The binder covers a mostly helical surface of its target, a DUF1798 domain-containing protein, where a hydrophobic patch is bordered by charged and polar side chains. The binder is a nanobody, and it meets this surface mainly through its CDR2 and CDR3 loops. Every structure and binding outcome here is computed, with no laboratory measurement behind it.

Target sequence: MKNEALIQSSEKLMQYNNEANVKKRELTEYDFYKDMKPFVDMVDEELKKWKELAYKWIKEEKPKYIHVQQIDQVYDNLQTNVLQCFVNKGKGKRFFETHQAISYTLQNIVEQCK

Starting nanobody: EVQLLESGGGEVQPGGSLRLSCAASGFTISSYLMSWYRQAPGKQREWVSTITRTGTTIYAESVKGRFTISRDNAKNTLYLQMSSLRAEDTAVYYCAKTDSVAALLFGDGEIYWGQGTLVTVKP

In silico complex, binder last:
């Protein structure tokens, strides 16, 4: 299918974004190496792959409503929220607004790839 | 050739303020996750604060509301404004450069450290 890799990667990032939101609100005791590190590694690896796929898609397909700036924003914002969900537990208006912005852009990318 | 040079440490009374600076060379600070860490005598180095590529600031709970991280991209310099200082803030403060959360939180991958600057909060 056209753009299948970008769609699949974007859907993985949507799942990670939601998982970070859940982790941010949990009051569980953490295990840095058993619980936190695997999640951080997965997100870092997928973000790098996704950004390259998204840049290539924009260059080749020139979508009307998605630009490089939005790709950079998703990359930076998800990185930021993954850090925050481990180091600043609890409620946060900015965290949740950032979570929503990430979701919105990823959903738009998936829709435009279909 | 990556260099991070901290300054601004010193002795201060409880409740006082200090501003730390970290002059960076060999790279552009706005392209990386820039952080402050500290190490108190006999303790492990602990994360204090990070400013992200887009300028978002994040703080450890122990310093939230008292410390402010910032940067001046034209001077390629990172800052930490410390206020309401307490005895437990006594530590060597380090500037750090990394490009990943894994390196920041777990030491996986490359972290570049400055030499540190000593902050002493007197009794």
């Amino acid at each position: 299918m056209k753009n299948e890799a970008l769609i699949q990667s974007s859907e993985k990032l949507m799942q990670y974004n939601n998982e970070a939101n859940v982790k941010k609100r949990e009051l569980t005791e953490y295990d840095f190496y058993k619980d936190m590190k695997p999640f951080v590694d997965m997100v870092d690896e997928e973000l790098k792959k996704w950004k390259e796929l998204a840049y290539k898609w924009i260059k080749e397909e020139k979508p009307k409503y998605i630009h490089v700036q939005q790709i950079d924003q998703v990359y930076d914002n998800l990185q930021t929220n993954v850090l925050q969900c481990f180091v600043n537990k609890g409620k946060g208006k900015r965290f949740f607004e950032t979570h929503q912005a990430i979701s919105y852009t990823l959903q738009n990318i998936v829709e435009q790839c279909k | 050739e990556v260099q991070l040079l901290e300054s601004g440490g010193g002795e201060v009374q409880p409740g006082g303020s200090l501003r730390l600076s970290c002059a960076a060379s060999g790279f552009t600070i706005s392209s990386y996750l820039m952080s402050w860490y500290r190490q108190a005598p006999g303790k492990q180095r602990e994360w204090v604060s990070t400013i992200t590529r887009t300028g978002t600031t994040i703080y450890a709970e122990s310093v939230k509301g008292r410390f402010t991280i910032s940067r001046d991209n034209a001077k390629n310099t990172l800052y930490l404004q410390m206020s309401s200082l307490r005895a437990e803030d006594t530590a060597v403060y380090y500037c750090a450069k990394t490009d990943s959360v894994a390196a920041l939180l777990f030491g996986d991958g490359e972290i570049y450290w400055g030499q540190g600057t000593l902050v002493t909060v007197k009794p």

Residues are numbered sequentially along each chain, not by an antibody scheme. Every substitution is made in the binder, and each variant is built from and compared with the working design, meaning the best one so far.

Q: In CDR3, D99 makes a backbone hydrogen bond to target Q79, and F106 rests against target F32, M36, K37 and V40. Would you keep or drop a variant with D99K and F106M?

A: Drop it; predicted binding suffers badly. The variant has no reliable bound pose. Reversing a charge may disturb the loop, and methionine may fill the ring's place poorly, but the two effects cannot be separated.

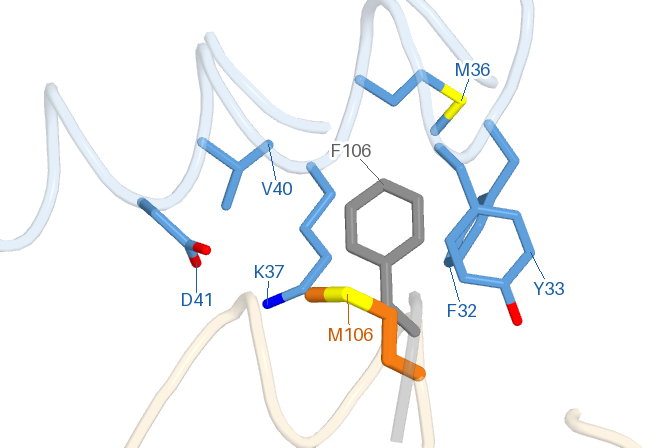
F106M near target F32, M36, K37 and V40, with the old side chain in gray, the new one in orange and target residues in blue. Here and below, any dashes link polar atoms that lie close in one sampled model; some don't hold up in repeat predictions, and the text doesn't count them.

Q: L105 in CDR3 touches target L83. Is L105P expected to enhance or reduce affinity?

A: It is expected to reduce it greatly, and the binder can no longer be placed with confidence. Proline restricts the backbone and lacks an amide hydrogen, so it probably distorts this stretch of the loop.

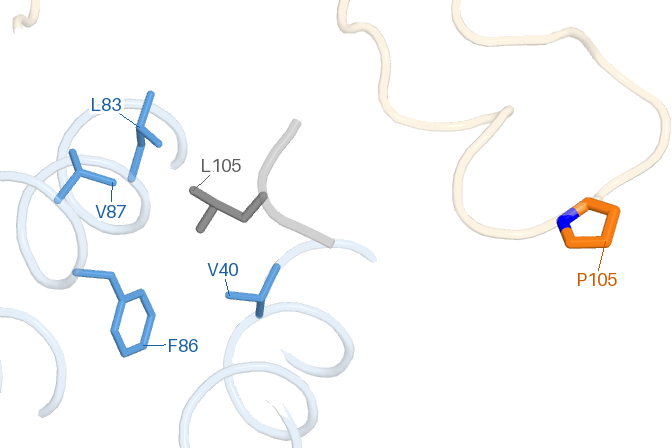
L105P, laid onto the earlier design's pose, near target V40, L83, F86 and V87.

Q: The neighboring CDR3 residue, L104, also lies against target L83. I need a binder at least as good as the working design. Does L104F clear that bar?

A: No, it is predicted to fall far short. No convincing complex emerges, so the new contacts are unknown. Phenylalanine keeps the position hydrophobic, which suggests that its larger, rigid ring is the difficulty.

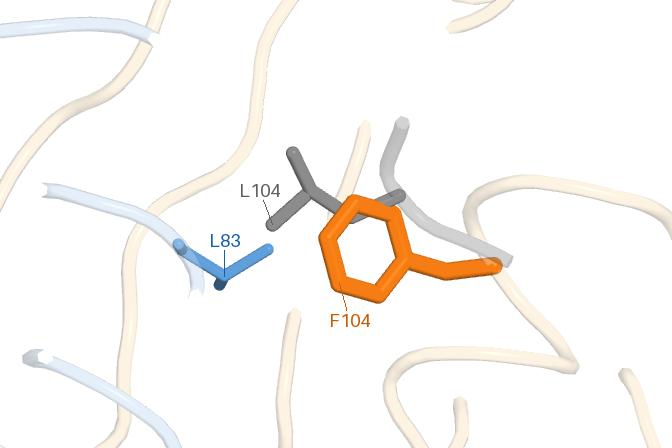
L104F beside target L83.

Q: In CDR3, V101 sits against target V40, Q79 and L83, while F106 covers target F32, M36, K37 and V40. How does predicted affinity change with V101L and F106Y?

A: Predicted affinity falls, and the binding geometry becomes uncertain. Leucine adds bulk, and tyrosine brings a hydroxyl to a largely nonpolar site. Either could spoil the fit.

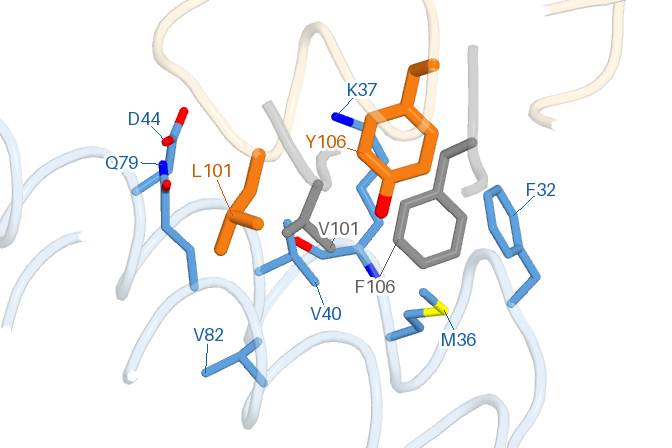
V101L and F106Y among target F32, M36, K37, V40, Q79 and V82.

Q: R53 in CDR2 lies against target D76, forms a salt bridge with it and hydrogen-bonds to target Q79. Consider R53H. Does it raise, lower or preserve binding?

A: It lowers predicted binding and leaves no dependable pose. Histidine is shorter than arginine and mostly uncharged at neutral pH, so it probably cannot maintain the same pairing with the aspartate.

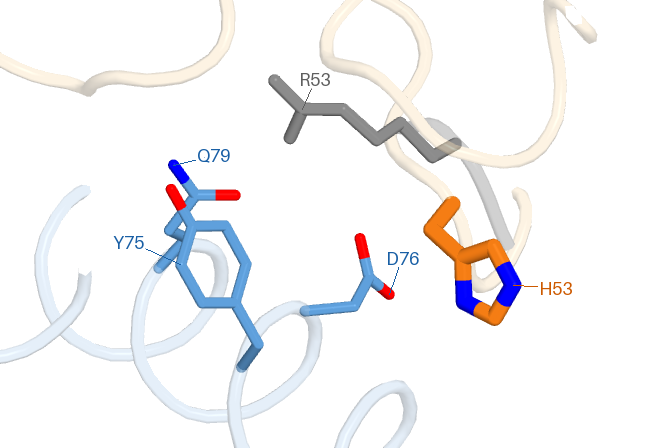
R53H near target Y75, D76 and Q79.

Q: Also in CDR2, T54 touches target D76, and I58 touches target T80, L83 and Q84. Would you keep or drop the variant with T54N and I58L?

A: Keep it; predicted binding improves greatly, and both substitutions enter the working design. N54 hydrogen-bonds to target N77 and T80, while L58 lies against target L83, Q84 and V87. Elsewhere, binder T52 gains a hydrogen bond to target T80, and binder L33 in CDR1 meets target Q79.

Asparagine's amide can both donate and accept hydrogen bonds, which plausibly suits this polar edge, and leucine's different branching may fit the hydrophobic surface better. Neither substitution can be credited alone.

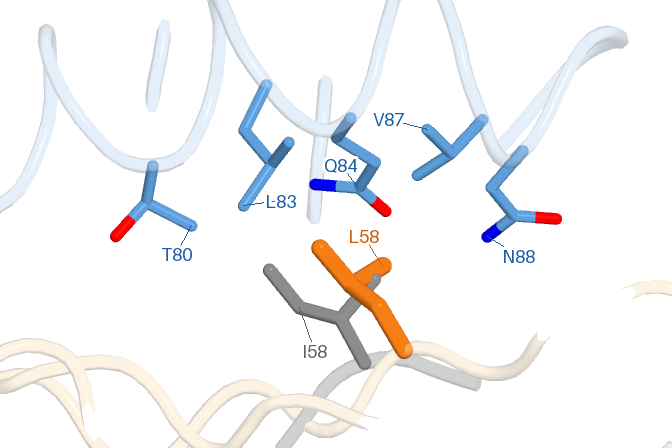
I58L near target T80, L83, Q84 and V87.

Q: D108 in CDR3 forms a salt bridge with target K37 but also sits near the like charge of target D41. Is D108T expected to enhance or reduce affinity?

A: It is expected to do neither, so D108 stays. Threonine only grazes target K37. Removing the charge gives up an attraction and a repulsion together, and the two may roughly cancel.

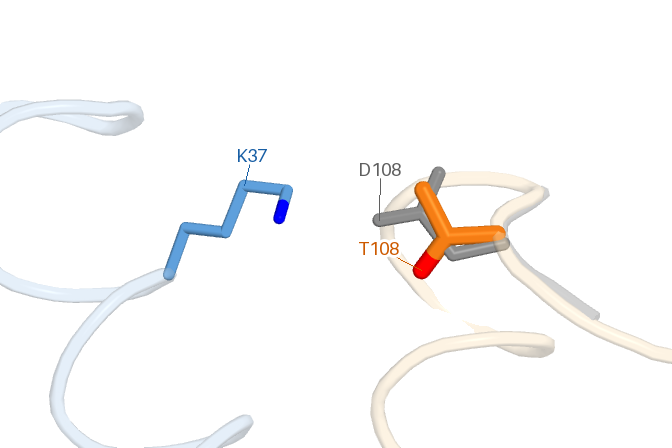
D108T beside target K37.

Q: L104 in CDR3 still contacts target L83. If the bar is to match the working design, does L104V clear it?

A: Yes, it is predicted to surpass it, and L104V is carried forward. Valine keeps the contact with target L83, which binder L33 now also touches, and binder V101 reaches target V82. A smaller side chain may let its neighbors settle closer, a reading that also fits the poor result with phenylalanine here.

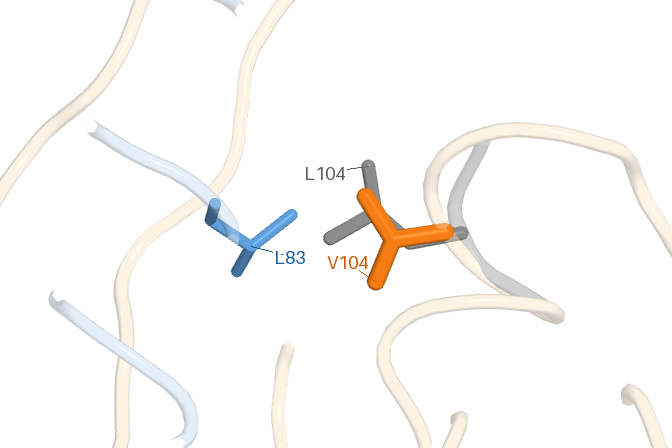
L104V beside target L83.

Q: In CDR3, L105 touches target L83, and F106 now lies against target M36, K37 and V40. What happens to predicted affinity with L105F and F106I?

A: It falls, and the working design stands. F105 spreads across target F32, L83, F86 and V87, while I106 touches target F32 and K37 but misses M36 and V40. Binder T56 gains a contact with target Q84, and binder S100 a hydrogen bond to target D44. However, binder V101 leaves target V82, and binder D108 loses its salt bridge. The new contacts seem not to repay what the loop gives up.

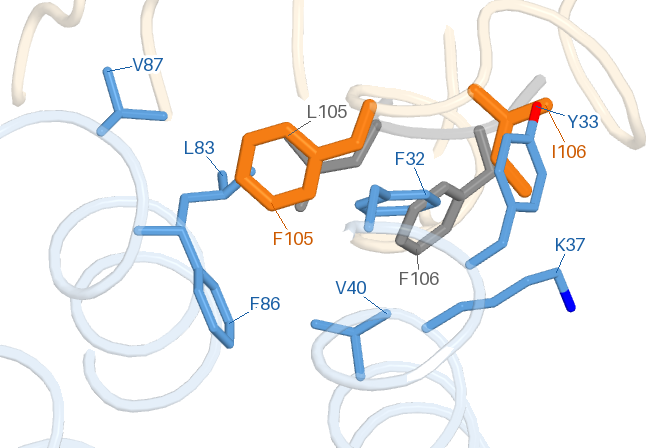
L105F and F106I among target F32, K37, V40, L83, F86 and V87.

Q: Consider L105M alone, replacing the CDR3 leucine that rests on target L83. Does it raise, lower or preserve binding?

A: It preserves predicted binding, and leucine is retained. Methionine reaches target F32, M36 and F86 as well as L83. A flexible hydrophobic chain appears acceptable here, though the contacts do not explain why its wider reach brings no gain.

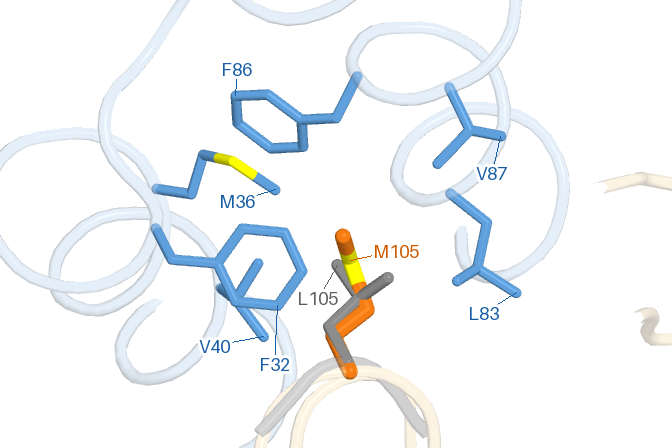
L105M near target F32, M36, L83 and F86.

Q: Between them, CDR3 residues L105 and F106 cover target L83, M36, K37 and V40. Would you keep or drop a variant with L105S and F106E?

A: Drop it; modelled binding suffers severely, with no credible bound arrangement. A small polar residue and a charged one replace two hydrophobic side chains. The pair probably covers the nonpolar patch poorly, and burying glutamate would mean stripping away its water.

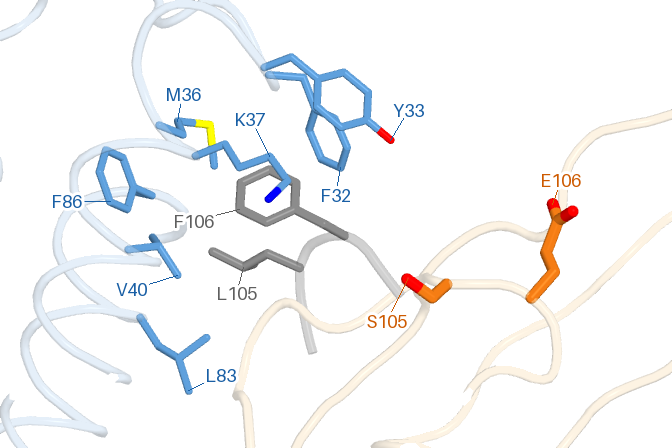
L105S and F106E, laid onto the earlier design's pose, near target F32, M36, K37, V40 and L83.

Q: T52 in CDR2 touches and hydrogen-bonds to target T80, and L105 in CDR3 contacts target L83. Are T52Q and L105I together expected to enhance or reduce affinity?

A: They are expected to reduce it sharply. Q52 keeps the bond to target T80 and reaches L83, I105 touches target L83 and F86, and binder S100 gains a hydrogen bond to target D44. Yet binder N54 loses its hydrogen bond to target N77 and its packing against T80. The longer glutamine may displace that neighbor, although isoleucine could also contribute to the decline.

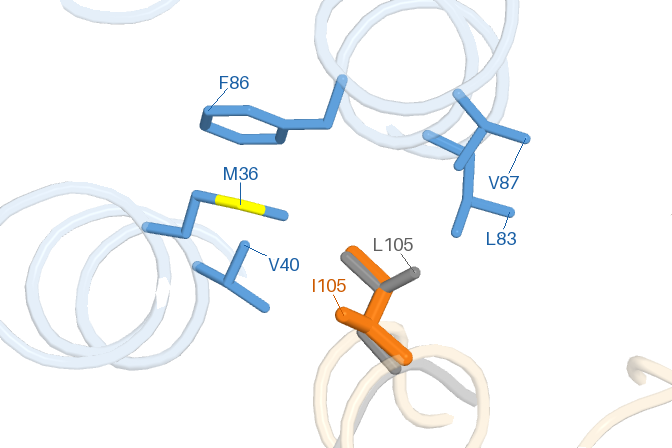
L105I near target M36, V40, L83 and F86.

Q: S100 in CDR3 lies against target D44. I want to do at least as well as the working design. Does S100T manage that?

A: Yes, its predicted binding is better, and it becomes the working design. Threonine keeps the contact with target D44, and binder K64, in the framework, gains a hydrogen bond to the backbone of target V87. The branched side chain may steady the loop, but the local contacts offer no clear explanation.

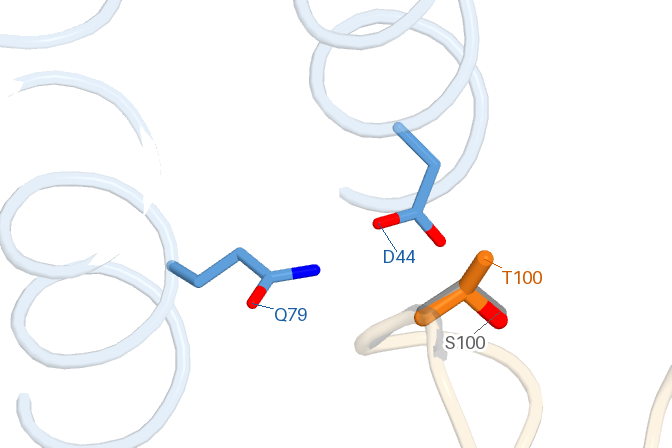
S100T near target D44 and Q79.

Q: I111 in CDR3 makes no lasting contact with the target. How does predicted affinity respond to I111L?

A: Predicted affinity holds steady, and I111 stays. Leucine likewise has no consistent partner on the target, although binder F106 picks up a contact with target Y33. A conservative substitution away from the interface plausibly changes little.

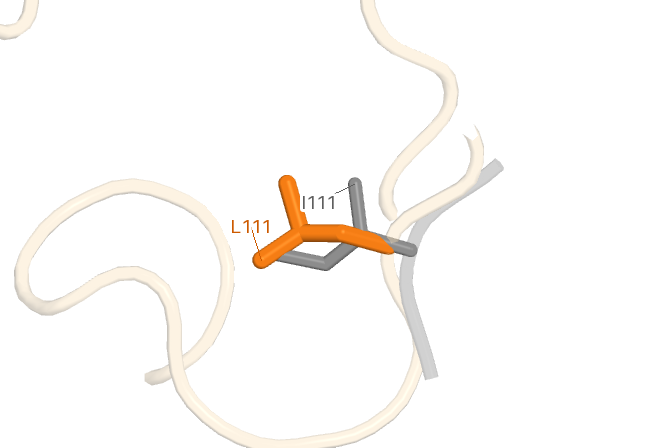
I111L, with no target residue close enough to be drawn.

Q: A102 in CDR3 makes a backbone hydrogen bond to target D44. Consider A102S. Is binding raised, lowered or preserved?

A: It is predicted to be preserved, so the working design keeps alanine. Serine retains the backbone bond and adds a hydrogen bond to target D41, while binder F106 touches target Y33. The added bond may be worth little more than the bonds to water that it replaces.

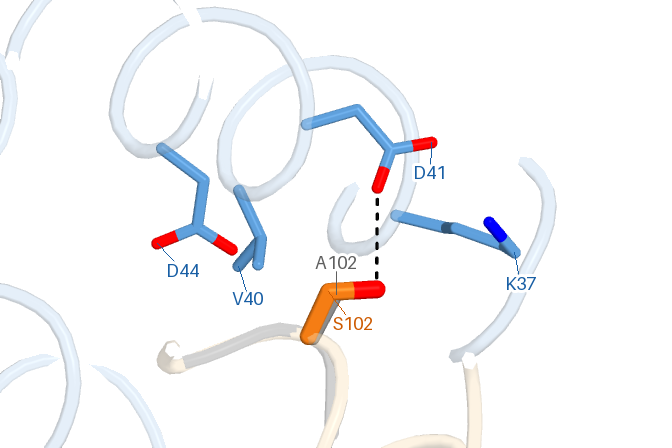
A102S near target K37, V40, D41 and D44.

Q: R53 in CDR2 lies along target Y75 and D76, with a salt bridge to the latter and a hydrogen bond to target Q79. F106 in CDR3 covers target F32, M36, K37 and V40. Would you keep or drop R53L with F106N?

A: Drop it; computed binding is far weaker, and no trustworthy pose remains. Leucine cannot form the salt bridge, and asparagine offers little hydrophobic surface. Both substitutions probably mismatch their surroundings, though their shares of the loss are unknown.

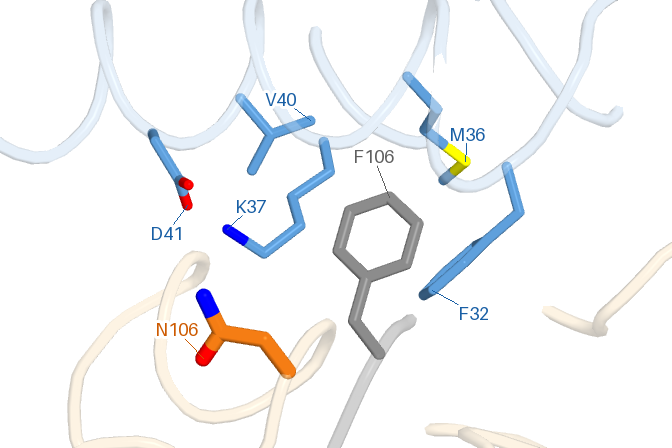
F106N near target F32, M36, K37 and V40.

Q: T100 in CDR3 rests against target D44. Would you expect T100P to enhance or reduce affinity?

A: A large reduction is expected, so threonine stays. Proline still touches target D44, but binder D99 loses its backbone hydrogen bond to target Q79, and binder V101 loses contact with target V82. Losses on both sides suggest that proline forces the loop into a less suitable shape.

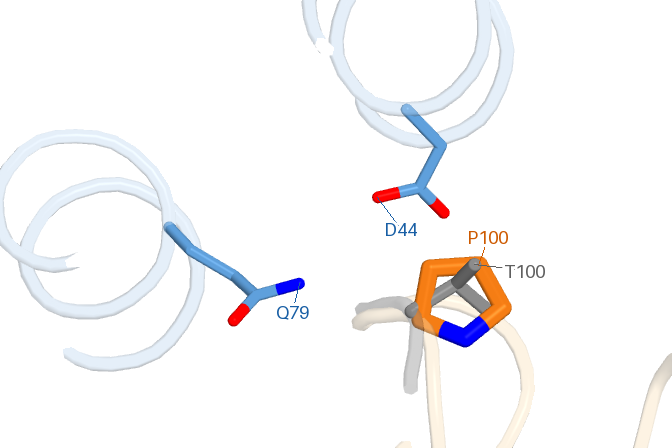
T100P near target D44 and Q79.

The best design overall carries T54N, I58L, S100T and L104V. It is predicted to bind far better than the starting nanobody, and its interface is modelled with confidence.

Final sequence: EVQLLESGGGEVQPGGSLRLSCAASGFTISSYLMSWYRQAPGKQREWVSTITRNGTTLYAESVKGRFTISRDNAKNTLYLQMSSLRAEDTAVYYCAKTDTVAAVLFGDGEIYWGQGTLVTVKP

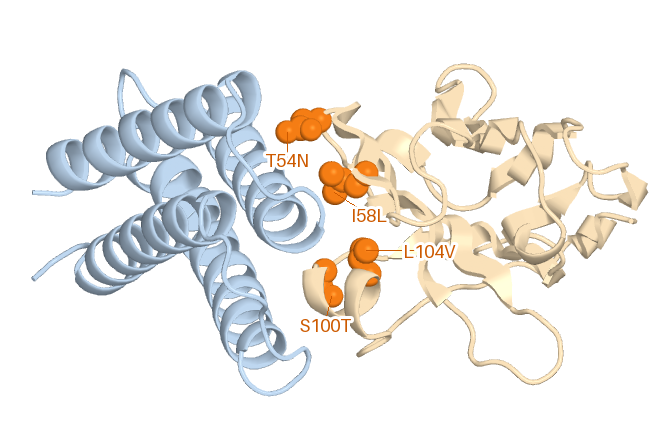
The whole final complex, with the target in pale blue, the binder in pale orange and the side chains that differ from the start as orange spheres.

For this target, the predictions favor a binder that lays well-fitted hydrophobic side chains around target L83. Binder L33, L58, V101, V104 and L105 all meet that residue, while framework W47 covers target V87 and the ring of binder F106 covers target F32, M36, K37 and V40. Position 104 does best with a small valine, and position 105 accepts leucine or methionine. Every variant replacing F106 fares worse, though each also carries another substitution.

Along the polar border, they favor arginine at binder position 53 to pair with target D76, and compact hydrogen-bonding residues nearby: threonine at 52 for target T80, and asparagine at 54, introduced together with L58, for target N77 and T80. In CDR3, they favor threonine at 100 and a backbone able to bond to target Q79 and D44.

They argue against proline at binder positions 100 and 105, an aromatic ring at 104, and polar replacements for the pair at 105 and 106. Extra contacts alone do not assure better predicted binding, especially when neighboring residues lose theirs.